Scientist: The target is a BolA-like protein, or possibly one domain of it: MSEPNVGRTAPAFAPTAAELEAALRDALAPQSLHVSDDSHQHAGHAGAREGGHYSVHLVSERFDGLSRLARHRLVYDAVASWMPRGIHALALTTLTPTEAARSTP

The starting binder is a nanobody: QVQLAESGGGLVQPGGSLRLSCSASGGTEGVFMMGWYRQAPGKQRELVASIYVLSKGYTNYADSVKGRFTISRDNVEKRVYLEMNNLKPEDTAVYYCNAMDFENEYWGQGTQVTVSS

In silico complex, binder last:
């Protein structure tokens, strides 16, 4: 019987793009990975900045046979320690190598 | 659509305890975060606690509730609990369950918690 999970305290700081890349490479062994830190916004949002905004373009064989939902779950799990506070928004493109080859016009 | 059902609010004396529960139903497979916010009269809605509900249960707490409140989850269902101990009058608020999936944020209707002599 699994015990109820009372949780772990999440890191308070937003991750760098390099930290996200490291976690994603470790978890998903991607053939291609690009992480953009899009956290810059109009000046003046001084008091409420609670996490970063990131775009991730990820090509991995690990996505083969997986729905978009299942792929997103794998990505979110790879960076889960930052999700409660460190990541505010995460825009994902998740492709297999075959799909990435087809997406070129 | 994700639907949230809260329970467990009520009236307690200072120092007392309550346990809130929230369940998510509908298309919940994408729900990755659940938690609780609260809003006292004349104040902005504020985070109380949140928990990652997929593989690992990472949490976040407001400073004002650390050490007194505990969020936990059911590992099988999208359900979370808030154990509130050593309640104080300043904890009086409507408590709203919150859930996020990859596309949307969802809110419950709220449950009143009143801490009063």
């Amino acid at each position: 019987m699994s015990e109820p999970n009372v949780g772990r305290t999440a890191p308070a700081f937003a991750p760098t793009a390099a930290e996200l890349e490291a976690a994603l490479r470790d978890a998903l062994a991607p053939q291609s990975l690009h992480v953009s830190d899009d956290s810059h916004q109009h000046a003046g949002h001084a008091g409420a900045r609670e996490g970063g905004h990131y775009s991730v373009h990820l090509v991995s064989e690990r996505f083969d046979g997986l729905s978009r939902l299942a792929r997103h779950r794998l990505v979110y799990d790879a960076v889960a320690s930052w999700m409660p506070r460190g990541i505010h928004a995460l825009a994902l493109t998740t492709l297999t190598p075959t799909e990435a080859a087809r997406s070129t016009p | 659509q994700v639907q949230l059902a809260e329970s467990g609010g009520g009236l307690v004396q200072p120092g007392g305890s309550l346990r809130l529960s929230c369940s998510a139903s509908g298309g919940t497979e994408g729900v990755f975060m659940m938690g609780w916010y609260r809003q006292a009269p004349g104040k902005q809605r504020e985070l109380v606690a949140s928990i990652y509900v997929l593989s690992k249960g990472y949490t976040n707490y407001a400073d004002s509730v650390k050490g007194r409140f505990t969020i936990s989850r059911d590992n099988v269902e999208k359900r979370v609990y808030l154990e509130m101990n050593n309640l104080k009058p300043e904890d009086t608020a409507v408590y709203y369950c919150n859930a996020m999936d990859f596309e949307n944020e969802y809110w419950g209707q709220g449950t009143q918690v009143t801490v009063s002599s």

Where do they meet?

Colleague: Mainly on the target's helical surface from Leu69 to Met83 and the following loop, around Pro84. The starting nanobody also touches the target's N-terminal segment. Numbering runs sequentially along each chain, without an antibody scheme. All structures and binding effects here are computed, not measured.

Scientist: The first variant combines Phe32Tyr in CDR1 with Leu54Phe in CDR2. Phe32 rests against target Tyr76 and Met83, and Leu54 against target Arg73. True or false: it is predicted to bind less tightly than the starting design.

Colleague: False; it is predicted to bind more tightly and becomes the running best. Both new residues keep the same partners, although binder Glu29 and Phe102 lose contact with target Arg73. A flat ring may suit the arginine's side chain, but neither mutation can be credited separately.

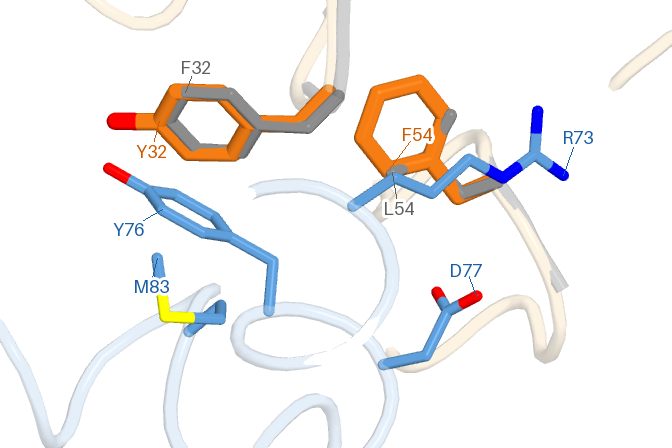
Phe32Tyr and Leu54Phe near target Arg73, Tyr76 and Met83, with old side chains gray, new ones orange and target residues blue. Throughout, dashed lines are the polar contacts of just the one model drawn; a bond that most other predictions lack is treated as absent in the text.

Scientist: Met100, in CDR3, has no consistent contact with the target. Would Met100Lys be a gain or a loss?

Colleague: Neither one, by prediction, so the running best stands. Lysine also finds no steady partner, which probably explains why the added charge matters little.

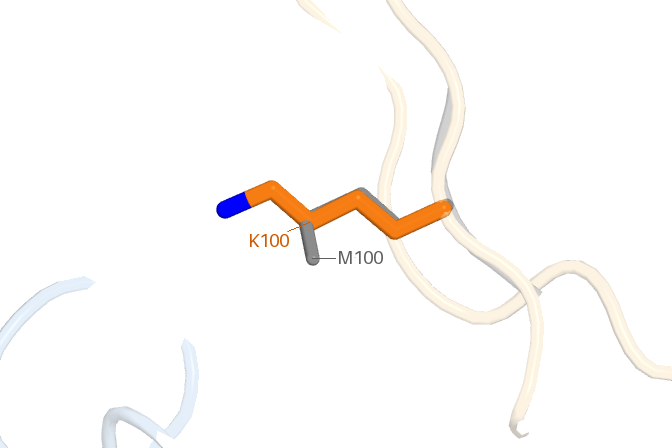
Met100Lys, with no target residue near enough to draw.

Scientist: Met33, in CDR1, lies against target Met83 and Pro84. Evaluate Met33Leu against the running best.

Colleague: It is predicted to outperform it and takes its place. Leucine keeps those partners. Binder Tyr52 now also packs against target Asp77, and binder Lys66 is no longer near the like charge of target Arg85. Leucine is hydrophobic like methionine but less flexible, so it may settle onto this nonpolar patch at less cost.

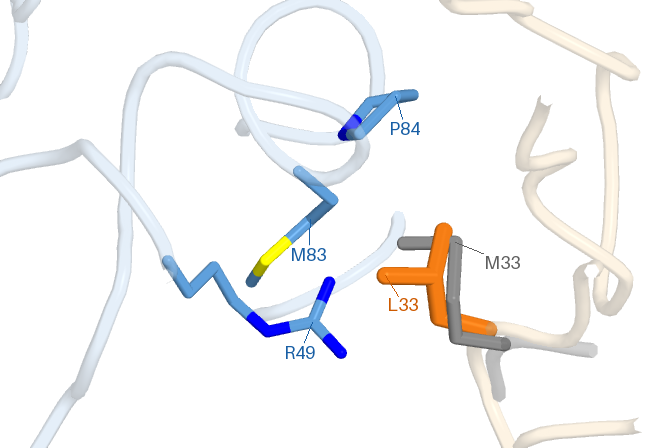
Met33Leu beside target Met83 and Pro84, with Arg49 also drawn.

Scientist: Weaker or stronger with Phe54Leu and Thr59Ile, both in CDR2? Phe54 leans on target Arg73. Thr59 touches target Gly7, pairs backbones with Arg8 and Ala10, and hydrogen-bonds to Arg8's backbone through its side chain.

Colleague: Neither; predicted binding is about level, and the running best stays. Leu54 still meets Arg73. Ile59 keeps the packing and backbone pairing but lacks the hydroxyl's bond, and binder Lys56 comes near the like charge of target Arg8. Both mutations may be mild here, or they may offset each other.

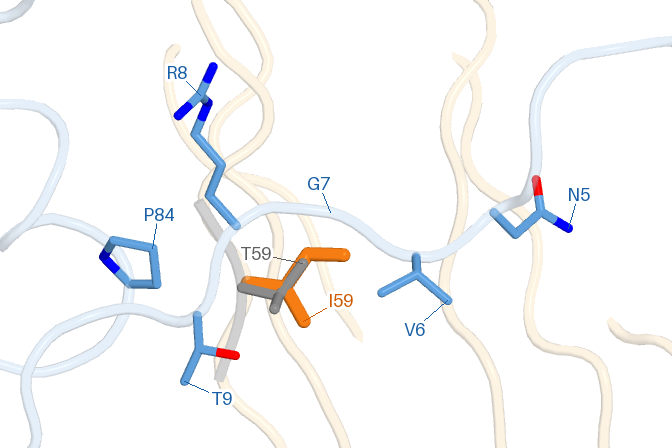
Thr59Ile alongside target residues Asn5 to Thr9 and Pro84.

Scientist: Now Met100Lys on the design carrying Leu33, where Met100 still has no regular partner. True or false: the variant is predicted to bind less tightly than the running best.

Colleague: False; predicted binding is roughly equal, and methionine stays. The lysine just grazes target His88, while binder Tyr52 loses its packing against target Asp77. Position 100 seems too peripheral for this exchange to count.

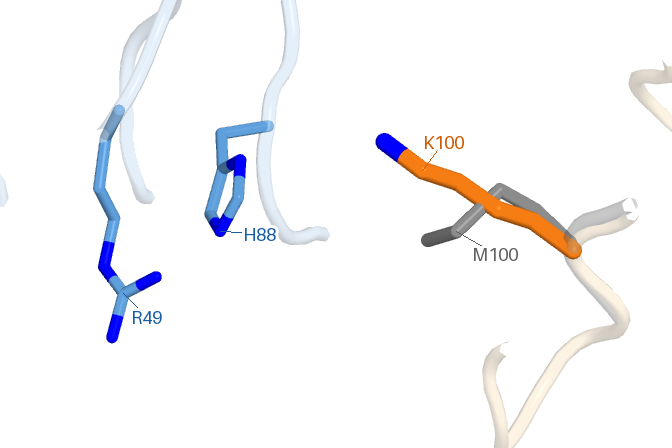
Met100Lys with target Arg49 and His88.

Scientist: Binder Tyr52, in CDR2, packs against target Tyr76, Asp77, Ala80 and Met83, and hydrogen-bonds to Asp77's side chain and the backbone of Tyr76 and Asp77. Phe54 contacts target Arg73. Would Tyr52Val with Phe54Trp be a gain or a loss?

Colleague: A large predicted loss, so neither is kept. Val52 touches only target Pro84, while Trp54 spreads over target Leu69, Arg73 and Tyr76. Losing the tyrosine's packing and hydrogen bonds is the likely cause, though the bulky tryptophan could contribute.

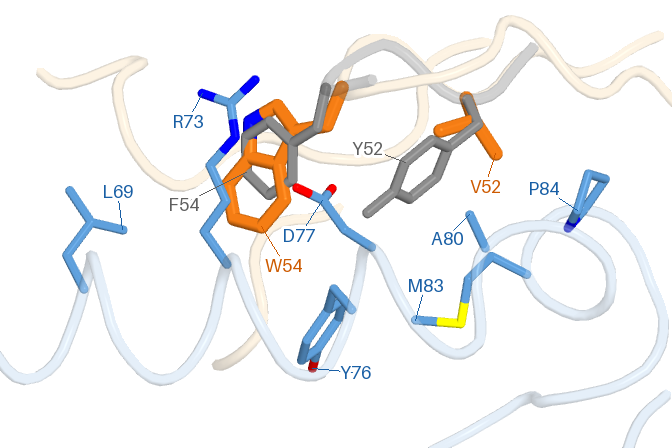
Tyr52Val and Phe54Trp among target residues including Leu69, Arg73, Tyr76, Asp77 and Pro84.

Scientist: Gly30, in CDR1, only brushes target Leu69, and Val53, in CDR2, has no lasting target contact. How does Gly30Ser with Val53Leu compare with the running best?

Colleague: It comes out ahead in the predictions and becomes the running best. Ser30 still only brushes Leu69, and Leu53 has no steady partner. Binder Phe54 gains target Tyr76, while binder Tyr52 loses its packing against Asp77. The mutations' own contacts don't explain the gain; one or both may adjust how the loops sit.

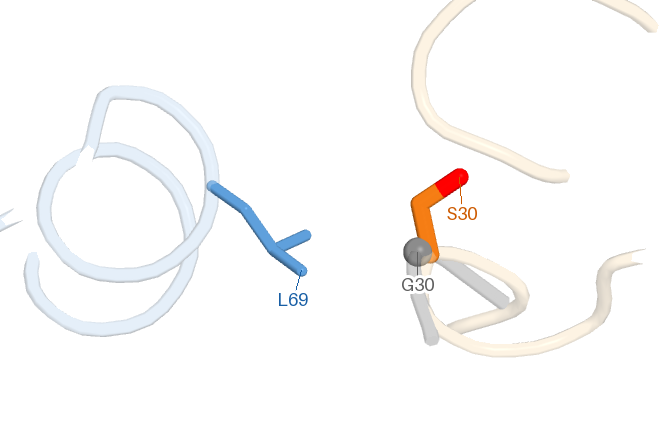
Gly30Ser near target Leu69.

Scientist: Weaker or stronger with Ser30Lys and Ser55Gly? Ser30 has that faint contact with target Leu69, and Ser55, in CDR2, hydrogen-bonds to target Asp77.

Colleague: Much weaker, by prediction, and both are dropped. No reliable pose emerges, so there are no new contacts to read. Glycine removes the hydroxyl that meets Asp77 and may loosen the loop. Lysine might also be unwelcome near the target's positively charged Arg73.

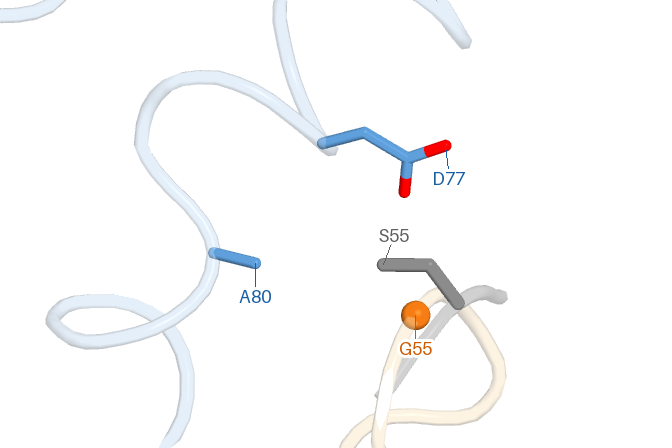
Ser55Gly near target Asp77 and Ala80, with the variant overlaid on the earlier design's pose.

Scientist: Take Leu33Tyr with Tyr52Leu. Leu33 covers target Met83 and Pro84. Tyr52 packs against target Tyr76, Ala80 and Met83 and hydrogen-bonds to Tyr76 and Asp77. True or false: predicted binding is less tight than for the running best.

Colleague: True, far less tight in the prediction, so the running best holds. The variant has no dependable placement. Leucine cannot supply Tyr52's hydrogen bonds, and tyrosine may be too large at 33, but their effects cannot be separated.

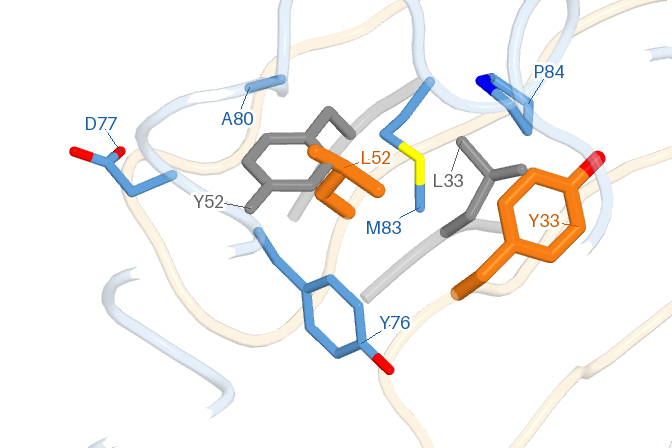
Tyr52Leu and Leu33Tyr facing target Tyr76, Asp77, Ala80, Met83 and Pro84.

Scientist: Binder Phe54 now rests on both Arg73 and Tyr76 of the target. Would Phe54Leu alone be a gain or a loss?

Colleague: A large predicted loss, with no convincing pose, and phenylalanine stays. Yet leucine is present in the starting design and is tolerated alongside Thr59Ile. Perhaps the ring matters more once Ser30 and Leu53 are present and it reaches Tyr76, or perhaps Ile59 compensates in that earlier variant.

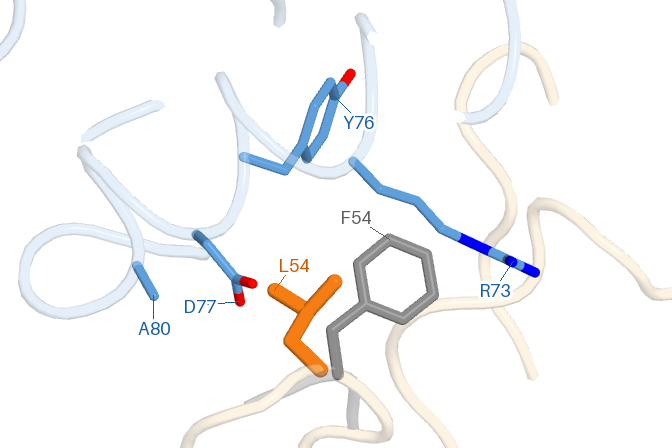
Phe54Leu near target Arg73, Tyr76, Asp77 and Ala80.

Scientist: Evaluate Ser55Asn with Tyr58Met, both in CDR2. Ser55 hydrogen-bonds to target Asp77, and Tyr58 lies across target Ala80, Ser81 and Pro84.

Colleague: It is predicted to underperform the running best and is not kept. Asn55 hardly reaches Asp77 and makes no hydrogen bond, while Met58 retains the tyrosine's partners. The longer amide may have the wrong geometry for the aspartate, and a flexible methionine may cover that surface less well than a ring.

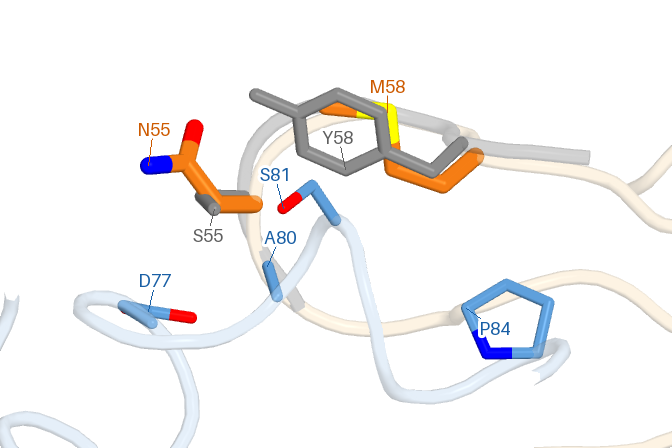
Tyr58Met and Ser55Asn beside target Asp77, Ala80, Ser81 and Pro84.

Scientist: Weaker or stronger with Leu33Thr and Phe102Val? Leu33 sits on target Met83 and Pro84, and Phe102, in CDR3, on target Leu69, His72 and Tyr76.

Colleague: Predicted to be much weaker, so neither carries forward. Thr33 only skims Met83, and Val102 only skims His72 and Tyr76, although binder Tyr52 picks up target Pro84. Both replacements are probably too short to maintain the hydrophobic packing.

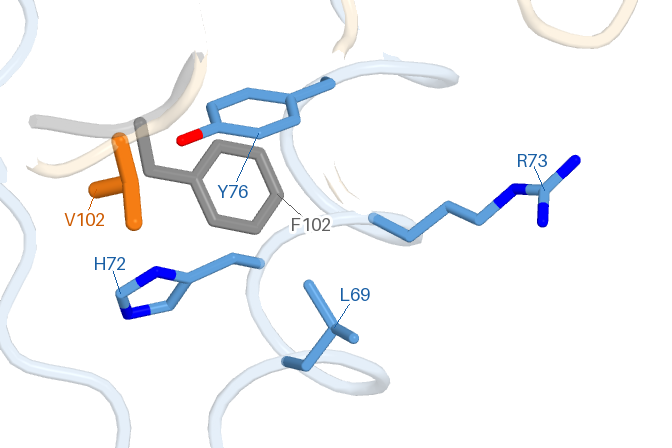
Phe102Val opposite target Leu69, His72, Arg73 and Tyr76.

Scientist: Consider Tyr52Asp alone, replacing the ring against target Tyr76, Ala80 and Met83 and the hydrogen bonds to Tyr76 and Asp77. True or false: it is predicted to bind less tightly than the running best.

Colleague: True, by a wide predicted margin, and Tyr52 stays. No credible pose appears. As a single mutation, this ties the loss to position 52. Aspartate gives up the ring and the hydrogen-bond donor, and would probably put a negative charge beside target Asp77.

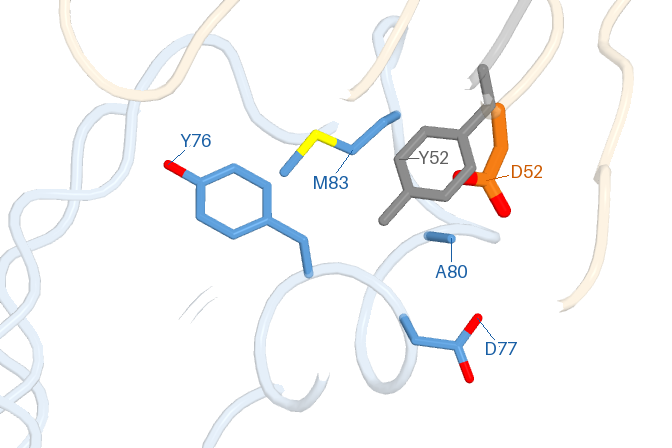
Tyr52Asp with target Tyr76, Asp77, Ala80 and Met83.

Scientist: Would Tyr52Phe with Phe102Ser be a gain or a loss? Tyr52 has those same contacts, and Phe102 lies against target Leu69, His72 and Tyr76.

Colleague: A large predicted loss, without a trustworthy pose, so the running best is unchanged. Phe52 keeps the ring but lacks the hydroxyl, while Ser102 gives up a broad nonpolar surface. Either could be responsible, so this doesn't establish that the hydroxyl is essential.

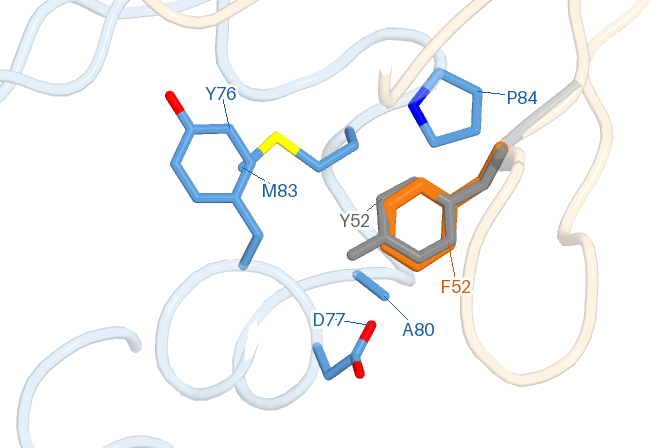
Tyr52Phe near target Tyr76, Asp77, Ala80, Met83 and Pro84, with the variant overlaid on the earlier design's pose.

Scientist: Evaluate Leu33His with Ser50Asn. Leu33 contacts target Met83 and Pro84, and Ser50, in CDR2, hydrogen-bonds to Pro84's backbone in the running best.

Colleague: It is predicted to fall far short, and both are set aside. Yet both new residues keep those contacts, and binder Ser55 gains a backbone hydrogen bond to target Asp77. The contacts don't account for the loss. Polar histidine may suit the nonpolar patch poorly, or asparagine may crowd it.

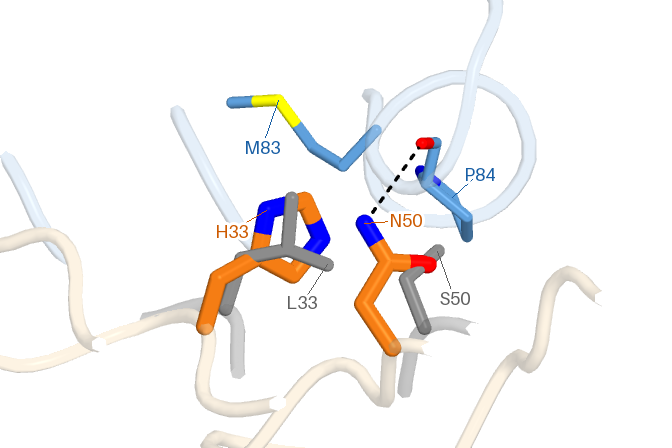
Leu33His and Ser50Asn next to target Met83 and Pro84.

Scientist: Weaker or stronger with Glu29Ile and Ser50Asn? Glu29, in CDR1, now just grazes target Leu69, and Ser50 bonds to the backbone of target Pro84.

Colleague: Much weaker in the prediction, with no reliable pose, and neither is kept. Both variants containing Ser50Asn fare poorly, suggesting limited room at 50, but that mutation never appears alone.

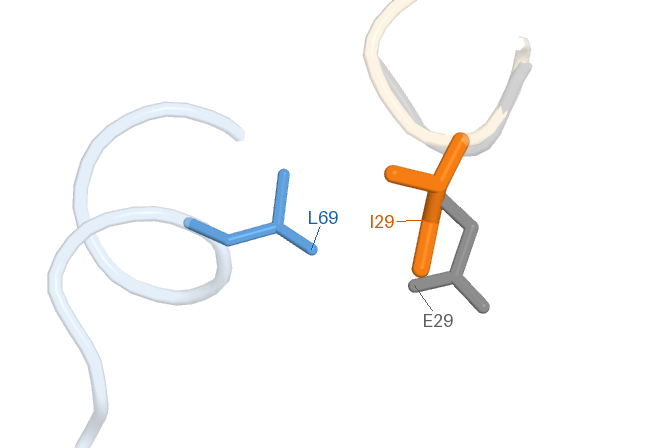
Glu29Ile near target Leu69, with the variant overlaid on the earlier design's pose.

Scientist: Which design is best overall?

Colleague: The one carrying Gly30Ser, Phe32Tyr, Met33Leu, Val53Leu and Leu54Phe. It is predicted to bind far better than the start, with a confidently modelled interface. Its sequence is: QVQLAESGGGLVQPGGSLRLSCSASGGTESVYLMGWYRQAPGKQRELVASIYLFSKGYTNYADSVKGRFTISRDNVEKRVYLEMNNLKPEDTAVYYCNAMDFENEYWGQGTQVTVSS

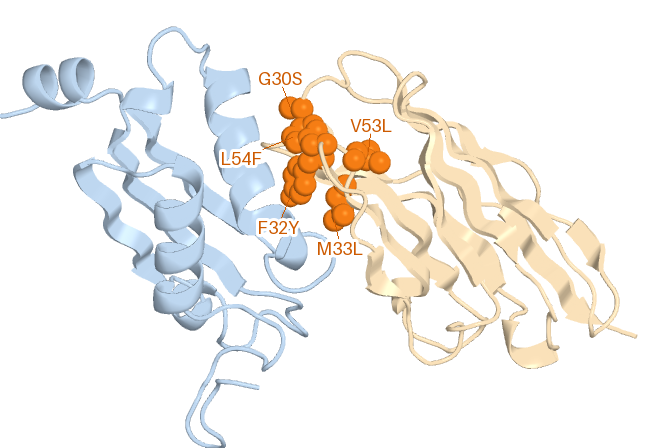
The whole final complex, with the target pale blue, the binder pale orange and side chains that differ from the start as orange spheres.

Scientist: So what does this target want from a binder?

Colleague: The predictions favor aromatic side chains along its helical face. Binder Tyr52 is central, packing against target Tyr76, Ala80 and Met83 and hydrogen-bonding to Tyr76 and Asp77. Binder Phe54 covers target Arg73 and Tyr76, and single mutations support both positions. Binder Tyr32, Tyr58 and Phe102 extend the packing, though their roles are never isolated.

On the target's Met83 and Pro84, the predictions favor a compact hydrophobic residue, leucine, at binder position 33. They also appear to favor small hydrogen-bonding residues nearby: binder Ser55 for target Asp77 and Ser50 for the backbone of target Pro84. Binder Asn60 borders target Pro84 and Arg85. Ser30 and Leu53 are worth keeping as a pair, while position 100 takes methionine or lysine.

The predictions argue against an acid at 52 and against leucine at 54 in this final setting. With less certainty, because the mutations come in pairs, they also disfavor other replacements of Tyr52, small residues at 102, polar or bulky ones at 33, and replacing the serine at 50 or 55.